Q: The target is an alpha-L-glutamate ligase-related ATP-grasp protein from Haloferacales.

Target sequence: MRHGFTSRAGALFGVEPGEWDRYLSEYLVSEFVRQADYADRLFPDAVNTLRVVTLNDDADGPFVAGAVHRVGTAASAPVDNWSRGGLSVEIAGDGTLSDGARWSSAGELRWFDAHPDTGDPLAGVEMPGWPAVRERILWMAAALPSLPHIGWDVVLTDEGDGENDPGFVVIERNSHPGVETLQVHRPLLDDPRVRRFYERHGHA

Starting antibody Fv, numbered sequentially along each chain (H: heavy, L: light): VH: EVQLVESGGGLVQPGGSLRLSCAASGFTDDNFSLHWVRQAPGKGLEWVAKIQPDSDVIYYADSVKGRFTISADTSKNTAYLQMNSLRAEDTAVYYCSRYKSIRFNRPSAYWGQGTLVTVSS VL: DIQMTQSPSSLSASVGDRVTITCRASQDINNLLAWYQQKPGKAPKLLIYSAKKLQSGVPSRFSGSRSGTDFTLTISSLQPEDFATYYCQQGYYSPPFTFGQGTKVEIK

A model of the two together, with the target as the first chain:
């Protein structure tokens, strides 16, 4: 399993680098980071991460191309991976969640307005603090101009002090993020900013 | 133009059956949720049933569970409410309602005109 | 089951008045609450969804707010066409998707 992580405050606390593979294979994120109560109510038996894809256009600066909440299911637990049976839930610009997408065993997409195992609502739920989280992720993307395309995997926490500190931990940054979990909701090229980014970077 | 049109209401004796239809037109999204809501004369709104055909999700109010069956035929853009073992307290105007898309769980913005069901001996 | 307790059951008001209707959920429903207006002999009309969001075509004198499990519909300046019955609904949090009992707004 591929791993990449940082906390918002730095390196993994109290764990030697040579031990990281063992802790990551044994739910390291859940042992060092308690997900926010909001995320725990979505599905308590997995750590439910956000995938946020940023593009940094030299002319227009960084922006969020798409964001999803990955939500675990009984089939995927203790992980939230879509390939293991988790859900992909789109995060709208205002922080509102969409219905969740899951592949069926027959190879078809299925859509759920509420969690298939717990019955808790997904569609329409307001994620607390999304504008502040987005702002902080964009600030971090701006600080990495050599990485114009980043997939951010983050976990929301209750450790923030409110609007000025939204409370999240980055668990991975991917320079080659898969976008399947986003594009199930809408094609990324429907966004003119995404088209301009690829035109500039694909033709330059 | 978006429309919902209910039909199939009428007078029926207690213990009888009726099948209500909700014909939809002008909707383009296949991923939707449709509700039946009823209103007894002079009373408030009461939710009856919900169907989300894409995921085969169906819910019923306790007052109708086991007696009513909601279904949809997406090829005909029509939902149905099969009502069996009808009781006097089922007398109401029955509305169908839906939003254009459930992607962000917007509630029912589109309502039919209603169809009256009267259960009386 | 989630109960929706709506108050008042009726009120009398004059054109131009500020009107406030409240709805309390028996448990946390996040922002998943809608407000409807219904006039006699007509189907309900959606006013507010997601607690605070104004439905397309609804006048801006209508607004919604949320504080925890307490939800409020406000009409900032009542108009003649606003005399109706108003319902809240948790219509998409969890079944049964219950309505409040309604608030009838009448001419004083």
């Amino acid at each position: 399993m591929r791993h990449g992580f940082t906390s918002r405050a730095g390196a993994l606390f109290g764990v030697e680098p040579g031990e990281w593979d063992r802790y990551l294979s044994e739910y390291l994120v859940s042992e060092f980071v308690r997900q926010a109560d909001y995320a725990d109510r979505l599905f308590p038996d997995a750590v439910n991460t956000l995938r946020v894809v940023t593009l940094n256009d030299d002319a227009d600066g960084p922006f969020v191309a798409g964001a999803v909440h990955r939500v675990g299911t009984a089939a995927s637990a203790p992980v939230d991976n879509w390939s293991r049976g988790g859900l992909s839930v789109e995060i709208a610009g205002d922080g509102t969640l969409s219905d969740g997408a899951r592949w069926s065993s027959a190879g078809e997409l299925r859509w759920f307005d509420a969690h298939p195992d717990t019955g808790d609502p997904l569609a329409g739920v307001e994620m607390p603090g999304w504008p502040a989280v987005r702002e902080r992720i964009l600030w971090m993307a701006a600080a990495l101009p050599s990485l114009p395309h980043i997939g951010w995997d983050v976990v929301l926490t209750d450790e923030g002090d409110g609007e000025n500190d939204p409370g999240f931990v980055v668990i991975e940054r991917n320079s080659h993020p898969g976008v399947e979990t986003l594009q199930v909701h809408r094609p990324l090229l429907d966004d003119p900013r995404v088209r301009r980014f690829y035109e500039r970077h694909g033709h330059a | 133009e978006v429309q919902l049109v209910e039909s199939g209401g009428g007078l029926v004796q207690p213990g009888g059956s009726l099948r209500l239809s909700c014909a939809a037109s002008g909707f383009t999204d296949d991923n939707f949720s449709l509700h039946w809501v009823r209103q007894a004369p002079g009373k408030g709104l009461e939710w009856v049933a919900k169907i989300q055909p894409d995921s085969d999700v169906i819910y019923y109010a306790d007052s109708v569970k086991g007696r009513f069956t909601i279904s949809a035929d997406t090829s005909k853009n029509t939902a149905y409410l099969q009502m069996n073992s009808l009781r006097a307290e089922d007398t109401a105007v029955y509305y169908c309602s839906r939003y254009k898309s459930i992607r962000f769980n917007r509630p029912s913005a589109y309502w039919g005109q209603g169809t009256l069901v009267t259960v009386s001996s | 089951d989630i109960q929706m307790t709506q108050s008042p059951s009726s009120l009398s008001a004059s054109v131009g008045d500020r009107v406030t209707i409240t709805c309390r959920a028996s448990q946390d429903i996040n922002n998943l609450l809608a407000w409807y207006q219904q006039k006699p002999g007509k189907a309900p009309k959606l006013l507010i969804y997601s607690a605070k969001k104004l439905q397309s075509g609804v006048p801006s004198r209508f607004s919604g707010s949320r504080s925890g499990t307490d939800f409020t519909l406000t009409i900032s300046s009542l108009q003649p066409e606003d005399f109706a019955t108003y319902y809240c609904q948790q219509g998409y949090y969890s079944p049964p998707f219950t309505f409040g009992q309604g608030t009838k707004v009448e001419i004083k």

A: Every structure and outcome here comes from computation, with no affinity measured.

Q: How would you describe the impact of L:L32S on binding?

A: Negative, by the prediction. L:L32, in CDR-L1, rests against the target's P121, G124 and V125. Serine is probably too small and polar to cover that greasy loop, and the variant finds no reliable pose. The starting design remains the current lead.

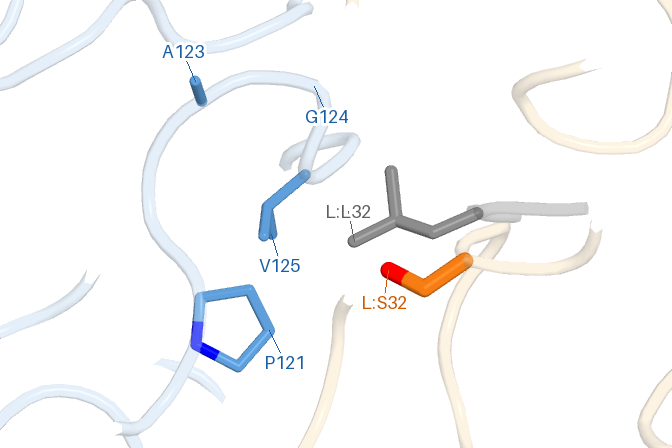
L:L32S beside target P121, G124 and V125, with the old side chain gray, the new one orange and target residues blue. These views use one predicted model apiece and draw its polar contacts as dashes; a bond that most other predictions lack is treated as absent in the text.

Q: What happens to binding if we go with H:F104L?

A: Predicted binding gets much weaker, so the change is dropped. H:F104, in CDR-H3, lies across the target's A92, T96, L97 and S98. With leucine the docking becomes uncertain, suggesting that this patch needs the broad aromatic ring as well as hydrophobicity.

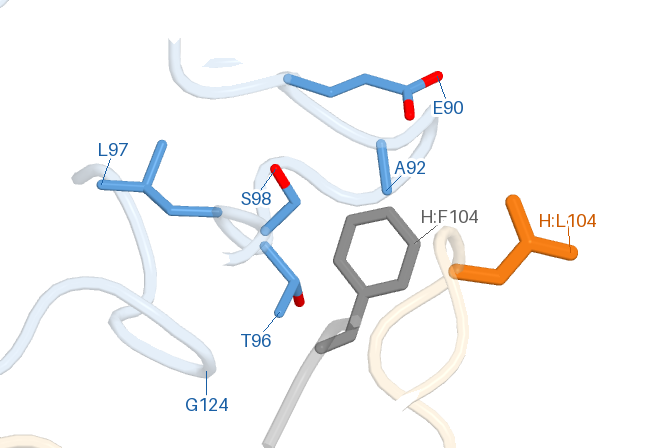
H:F104L, laid onto the earlier pose, near target A92, T96, L97 and S98.

Q: Tell me whether H:S55W, H:R103Y and H:F104I together affect how the binder binds the target.

A: They seem to: modelled binding weakens sharply, and none is kept. H:S55, in CDR-H2, hydrogen-bonds to the target's W111 backbone, while H:R103 forms a salt bridge with E90 and a hydrogen bond with H185. The variant loses that positive charge along with the H:F104 ring and cannot be placed confidently. No single change can be blamed.

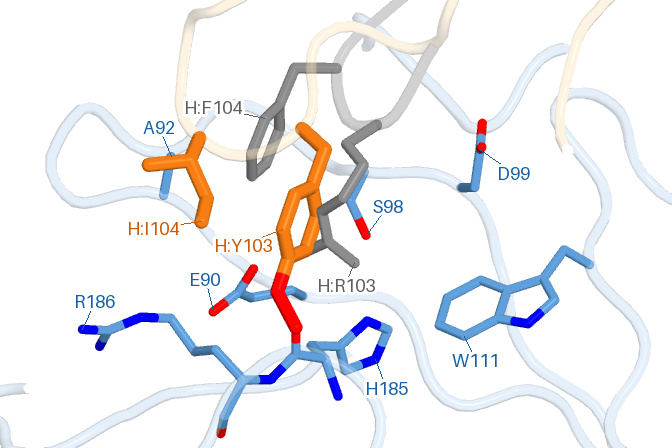
H:R103Y and H:F104I near target E90, A92, S98 and H185.

Q: What is the net effect on binding when the current lead is altered to give the L:D28V variant?

A: A large predicted loss, so the aspartate stays. L:D28, in CDR-L1, only grazes the target's R41, too little to explain why the pose becomes unreliable. Its negative charge may help near that arginine.

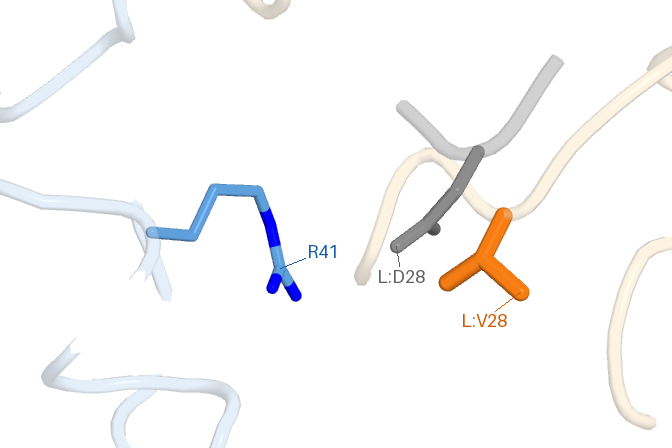
L:D28V beside target R41.

Q: How would you describe the impact of L:N31L?

A: Negative for predicted binding, and it is discarded. L:N31, in CDR-L1, sits against the target's E126. Leucine yields no dependable pose, perhaps because it cannot hydrogen-bond in this polar spot.

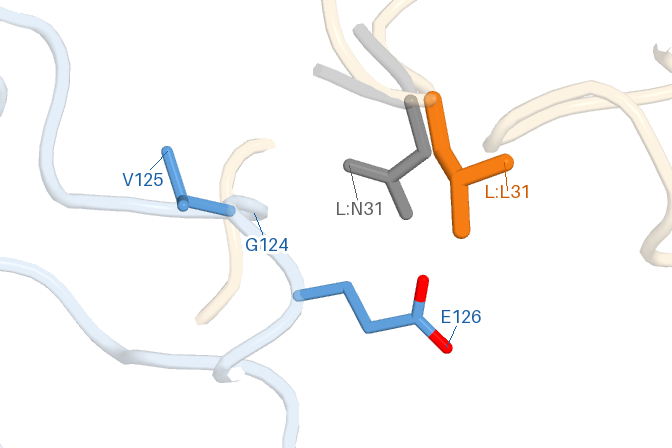
L:N31L near target G124, V125 and E126.

Q: What happens if we go with H:Y99G, H:N105Q and L:N30W?

A: Predicted binding improves, making this the current lead. L:N30 touches the target's V125 and hydrogen-bonds to the E126 backbone. Tryptophan trades that bond for wider packing, spanning helical R41 and L42 and the loop's P121 and V125, a surface suited to a large ring. In CDR-H3, H:Q105 still touches A123 but moves its hydrogen bond from that backbone to D113, while neither residue at H:99 makes steady contact. L:D28 also gains a salt bridge with R41. The credit belongs to the set.

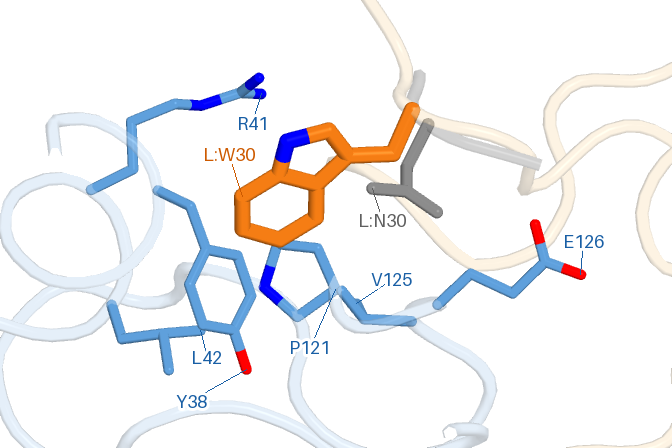
L:N30W among target R41, L42, P121 and V125.

Q: Tell me whether L:N31H affects binding.

A: It seems to: predicted binding weakens greatly, so asparagine stays. In the current lead, L:N31 hydrogen-bonds to the target's backbone at G124 and E126. Histidine is polar too, yet its pose is unresolved, suggesting that the amide's size and geometry matter.

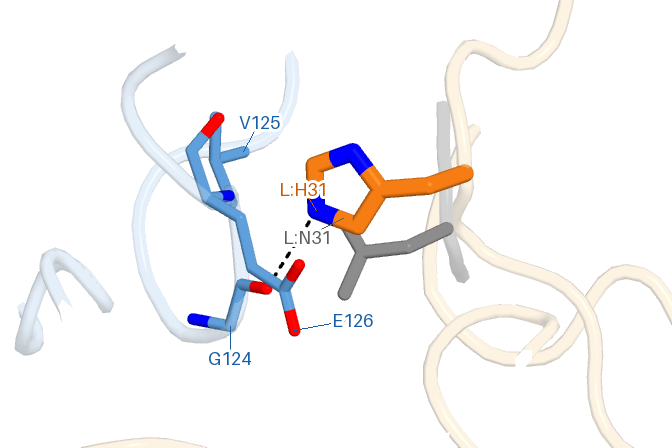
L:N31H near target G124, V125 and E126.

Q: What is the net effect of H:Q52I, H:Q105S and L:W30N?

A: A large loss in modelled binding, and the current lead stands. H:Q52, in CDR-H2, hydrogen-bonds to the target's W111 and D113 backbone, which an isoleucine side chain cannot do. Serine shortens H:Q105's reach toward D113, and asparagine gives up L:W30's broad packing. Any of these could contribute to the uncertain docking.

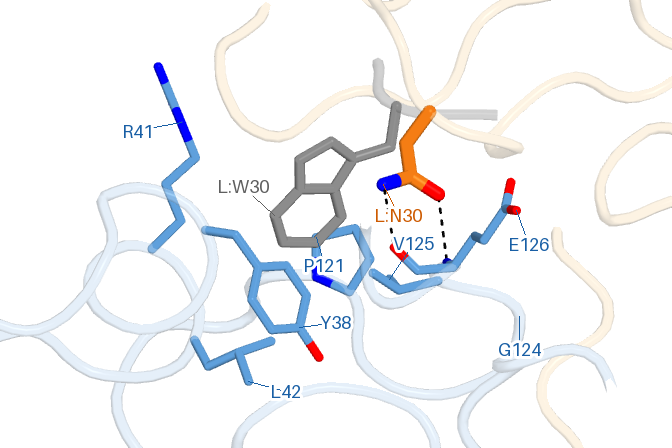
L:W30N near target R41, L42, P121 and V125.

Q: How would you describe the impact of H:S33A, H:Y59S and L:L32G?

A: Strongly negative in the prediction, with no trustworthy pose, so all are dropped. Alanine removes the hydroxyl that H:S33, in CDR-H1, offers the target's D113. H:Y59, in CDR-H2, has no steady contact to lose. Glycine strips away L:L32's packing, a plausible contributor given the earlier serine result.

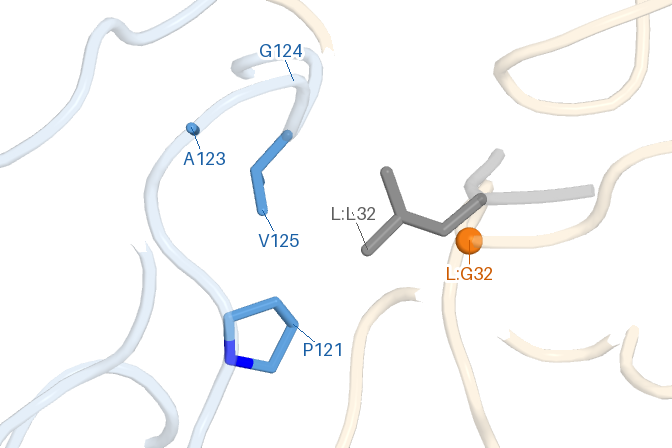
L:L32G beside target P121, G124 and V125.

Q: What happens to binding if we go with H:D29L?

A: It is predicted to improve, and this becomes the current lead. Neither side chain at this CDR-H1 position holds contact with the target. Elsewhere, H:R106 gains a salt bridge with D113, while H:N31 loses its hydrogen bond to D99, H:Q52 its bond to W111, and H:Q105 its packing on A123. These shifts do not clearly explain the gain.

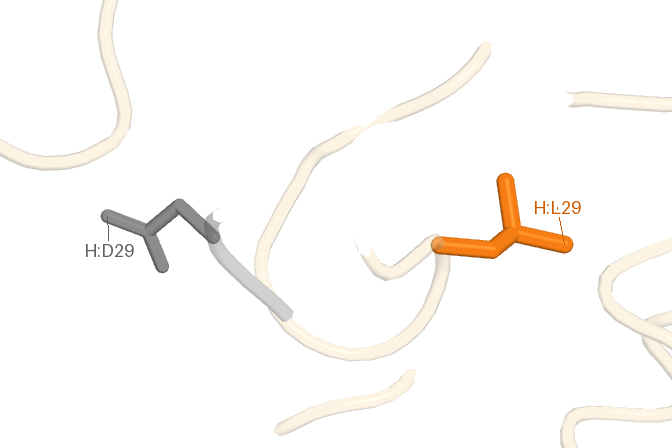
H:D29L, with the old binder laid onto the new pose and no target residue close enough to draw.

Q: Tell me whether H:R103H, L:W30M and L:S50H affect binding.

A: They seem to: computed binding falls steeply, and none carries forward. H:R103 now forms salt bridges with the target's E90 and D99, which the shorter, mostly neutral histidine is unlikely to maintain. Methionine lacks the flat face L:W30 presents to Y38, R41 and V125, and L:S50, in CDR-L2, merely brushes G124. The variant has no convincing pose, and the causes cannot be separated.

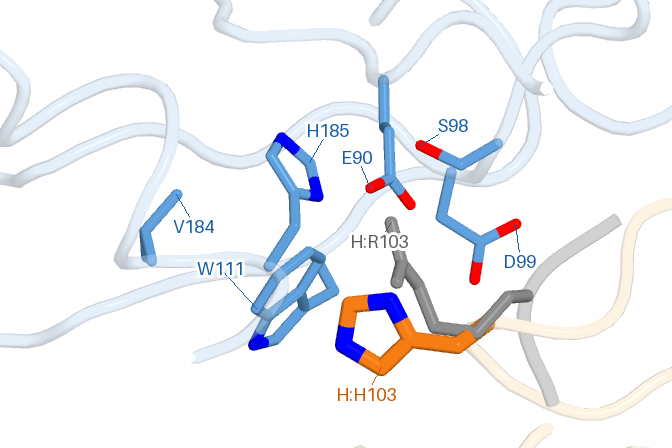
H:R103H near target E90, S98, D99 and H185.

Q: What is the net effect of H:S33W, H:Q52T and H:K100L?

A: A net gain in predicted binding, giving a new current lead. H:S33 by now only skims the target's D113, whereas tryptophan is large enough to pack against it. H:T52 remains marginal, like the glutamine it replaces, and H:100, in CDR-H3, makes no steady contact either way. Salt bridges from H:R103 to D99 and H:R106 to D113 disappear. The added packing may help, but it is not tested alone.

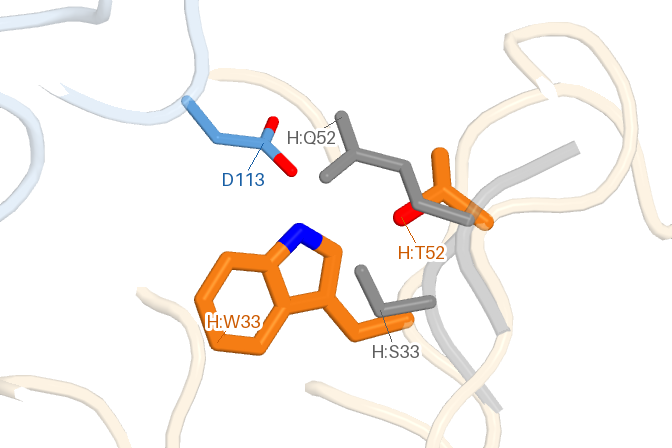
H:Q52T and H:S33W near target D113, with the old binder laid onto the new pose.

Q: How would you describe the impact of L:P95S?

A: Positive, according to the model, and it joins the current lead. Neither residue at this CDR-L3 position makes lasting contact, so removing the rigid proline may act indirectly. H:W33 gains a hydrogen bond to the target's D113 and packing on A123, and H:D56 bonds to the W111 backbone. Meanwhile, salt bridges from H:K50 to D113 and H:R106 to D99 go, as does L:N31's bond to G124.

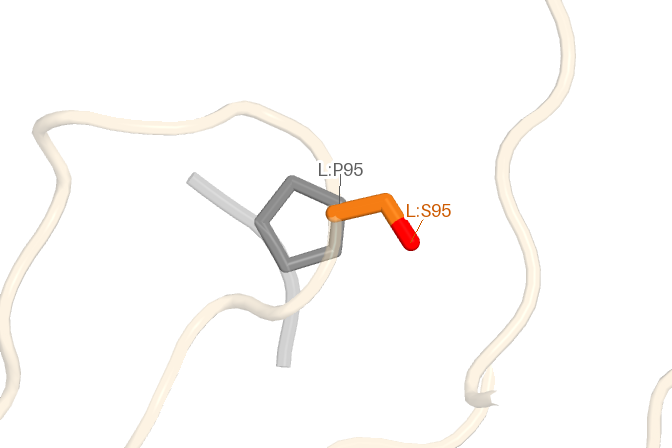
L:P95S, with no target residue close enough to draw.

Q: What happens if we go with H:F32Y, H:I58T and L:P96S?

A: Nothing really; predicted binding is roughly unchanged, so the current lead stays. These positions, in CDR-H1, CDR-H2 and CDR-L3, have no steady target contact before or after. Elsewhere, gains such as H:R106's salt bridge to the target's D113 may offset lost hydrogen bonds, including those from H:D56 and H:Y59.

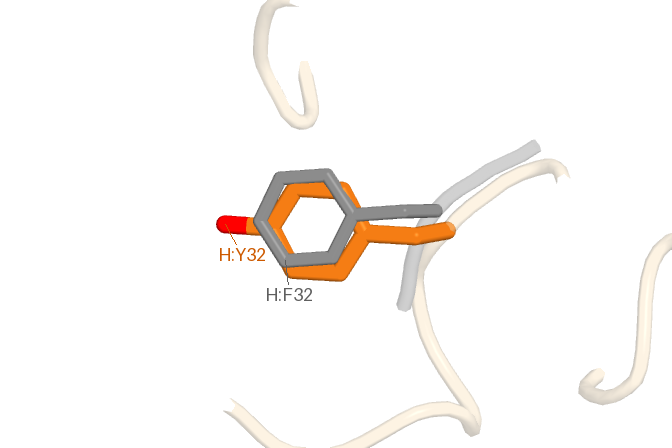
H:F32Y, with the old binder laid onto the new pose and no target residue close enough to draw.

Q: Tell me whether H:V57S, H:Y59V and L:N31K affect binding.

A: They seem to: predicted binding weakens greatly, and they are set aside. H:V57, in CDR-H2, lightly touches the target's R110 and W111. H:Y59 now hydrogen-bonds to D113, which valine cannot. Lysine at L:31 might look a good match for E126, but no settled pose emerges. Its own share is unknown, though leucine and histidine each fare poorly there.

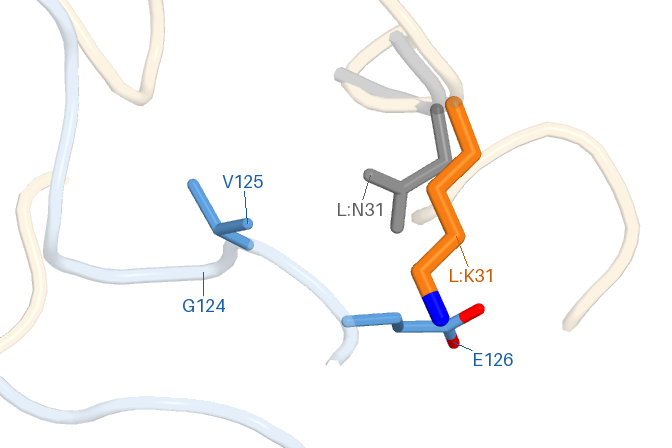
L:N31K, laid onto the earlier pose, near target G124, V125 and E126.

Q: Which design comes out best overall?

A: The one from the L:P95S round, which also carries H:D29L, H:S33W, H:Q52T, H:Y99G, H:K100L, H:N105Q and L:N30W. It has a confident modelled interface and is predicted to bind far better than the start.

Final sequence: VH: EVQLVESGGGLVQPGGSLRLSCAASGFTLDNFWLHWVRQAPGKGLEWVAKITPDSDVIYYADSVKGRFTISADTSKNTAYLQMNSLRAEDTAVYYCSRGLSIRFQRPSAYWGQGTLVTVSS VL: DIQMTQSPSSLSASVGDRVTITCRASQDIWNLLAWYQQKPGKAPKLLIYSAKKLQSGVPSRFSGSRSGTDFTLTISSLQPEDFATYYCQQGYYSSPFTFGQGTKVEIK

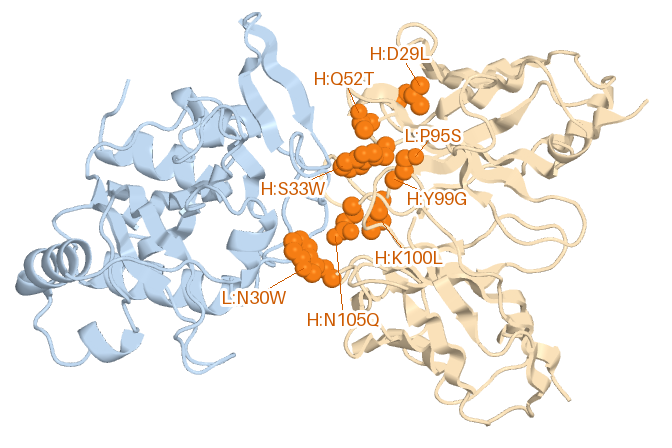
The final complex, with the target pale blue, the binder pale orange and side chains that differ from the start as orange spheres.

Q: What does this target want from a binder?

A: The predictions favor an aromatic ring at H:104 over the target's A92 and T96 to S98, and leucine at L:32 against P121, G124 and V125. They also favor a compact amide at L:31 beside E126 and aspartate at L:28 facing R41.

Less cleanly isolated are tryptophan at L:30 spanning R41 to V125, arginine at H:103 near the acidic E90 and D99, and hydrogen-bond donors around D113, including H:W33 and H:Y59. L:K53 pairs with D94 and E126, and L:Y92 engages R41 and D120, but neither is varied.

Avoid shrinking the hydrophobic anchors or replacing L:N31 or L:D28. Positions without direct contact, such as H:29 and L:95, can still improve predicted binding.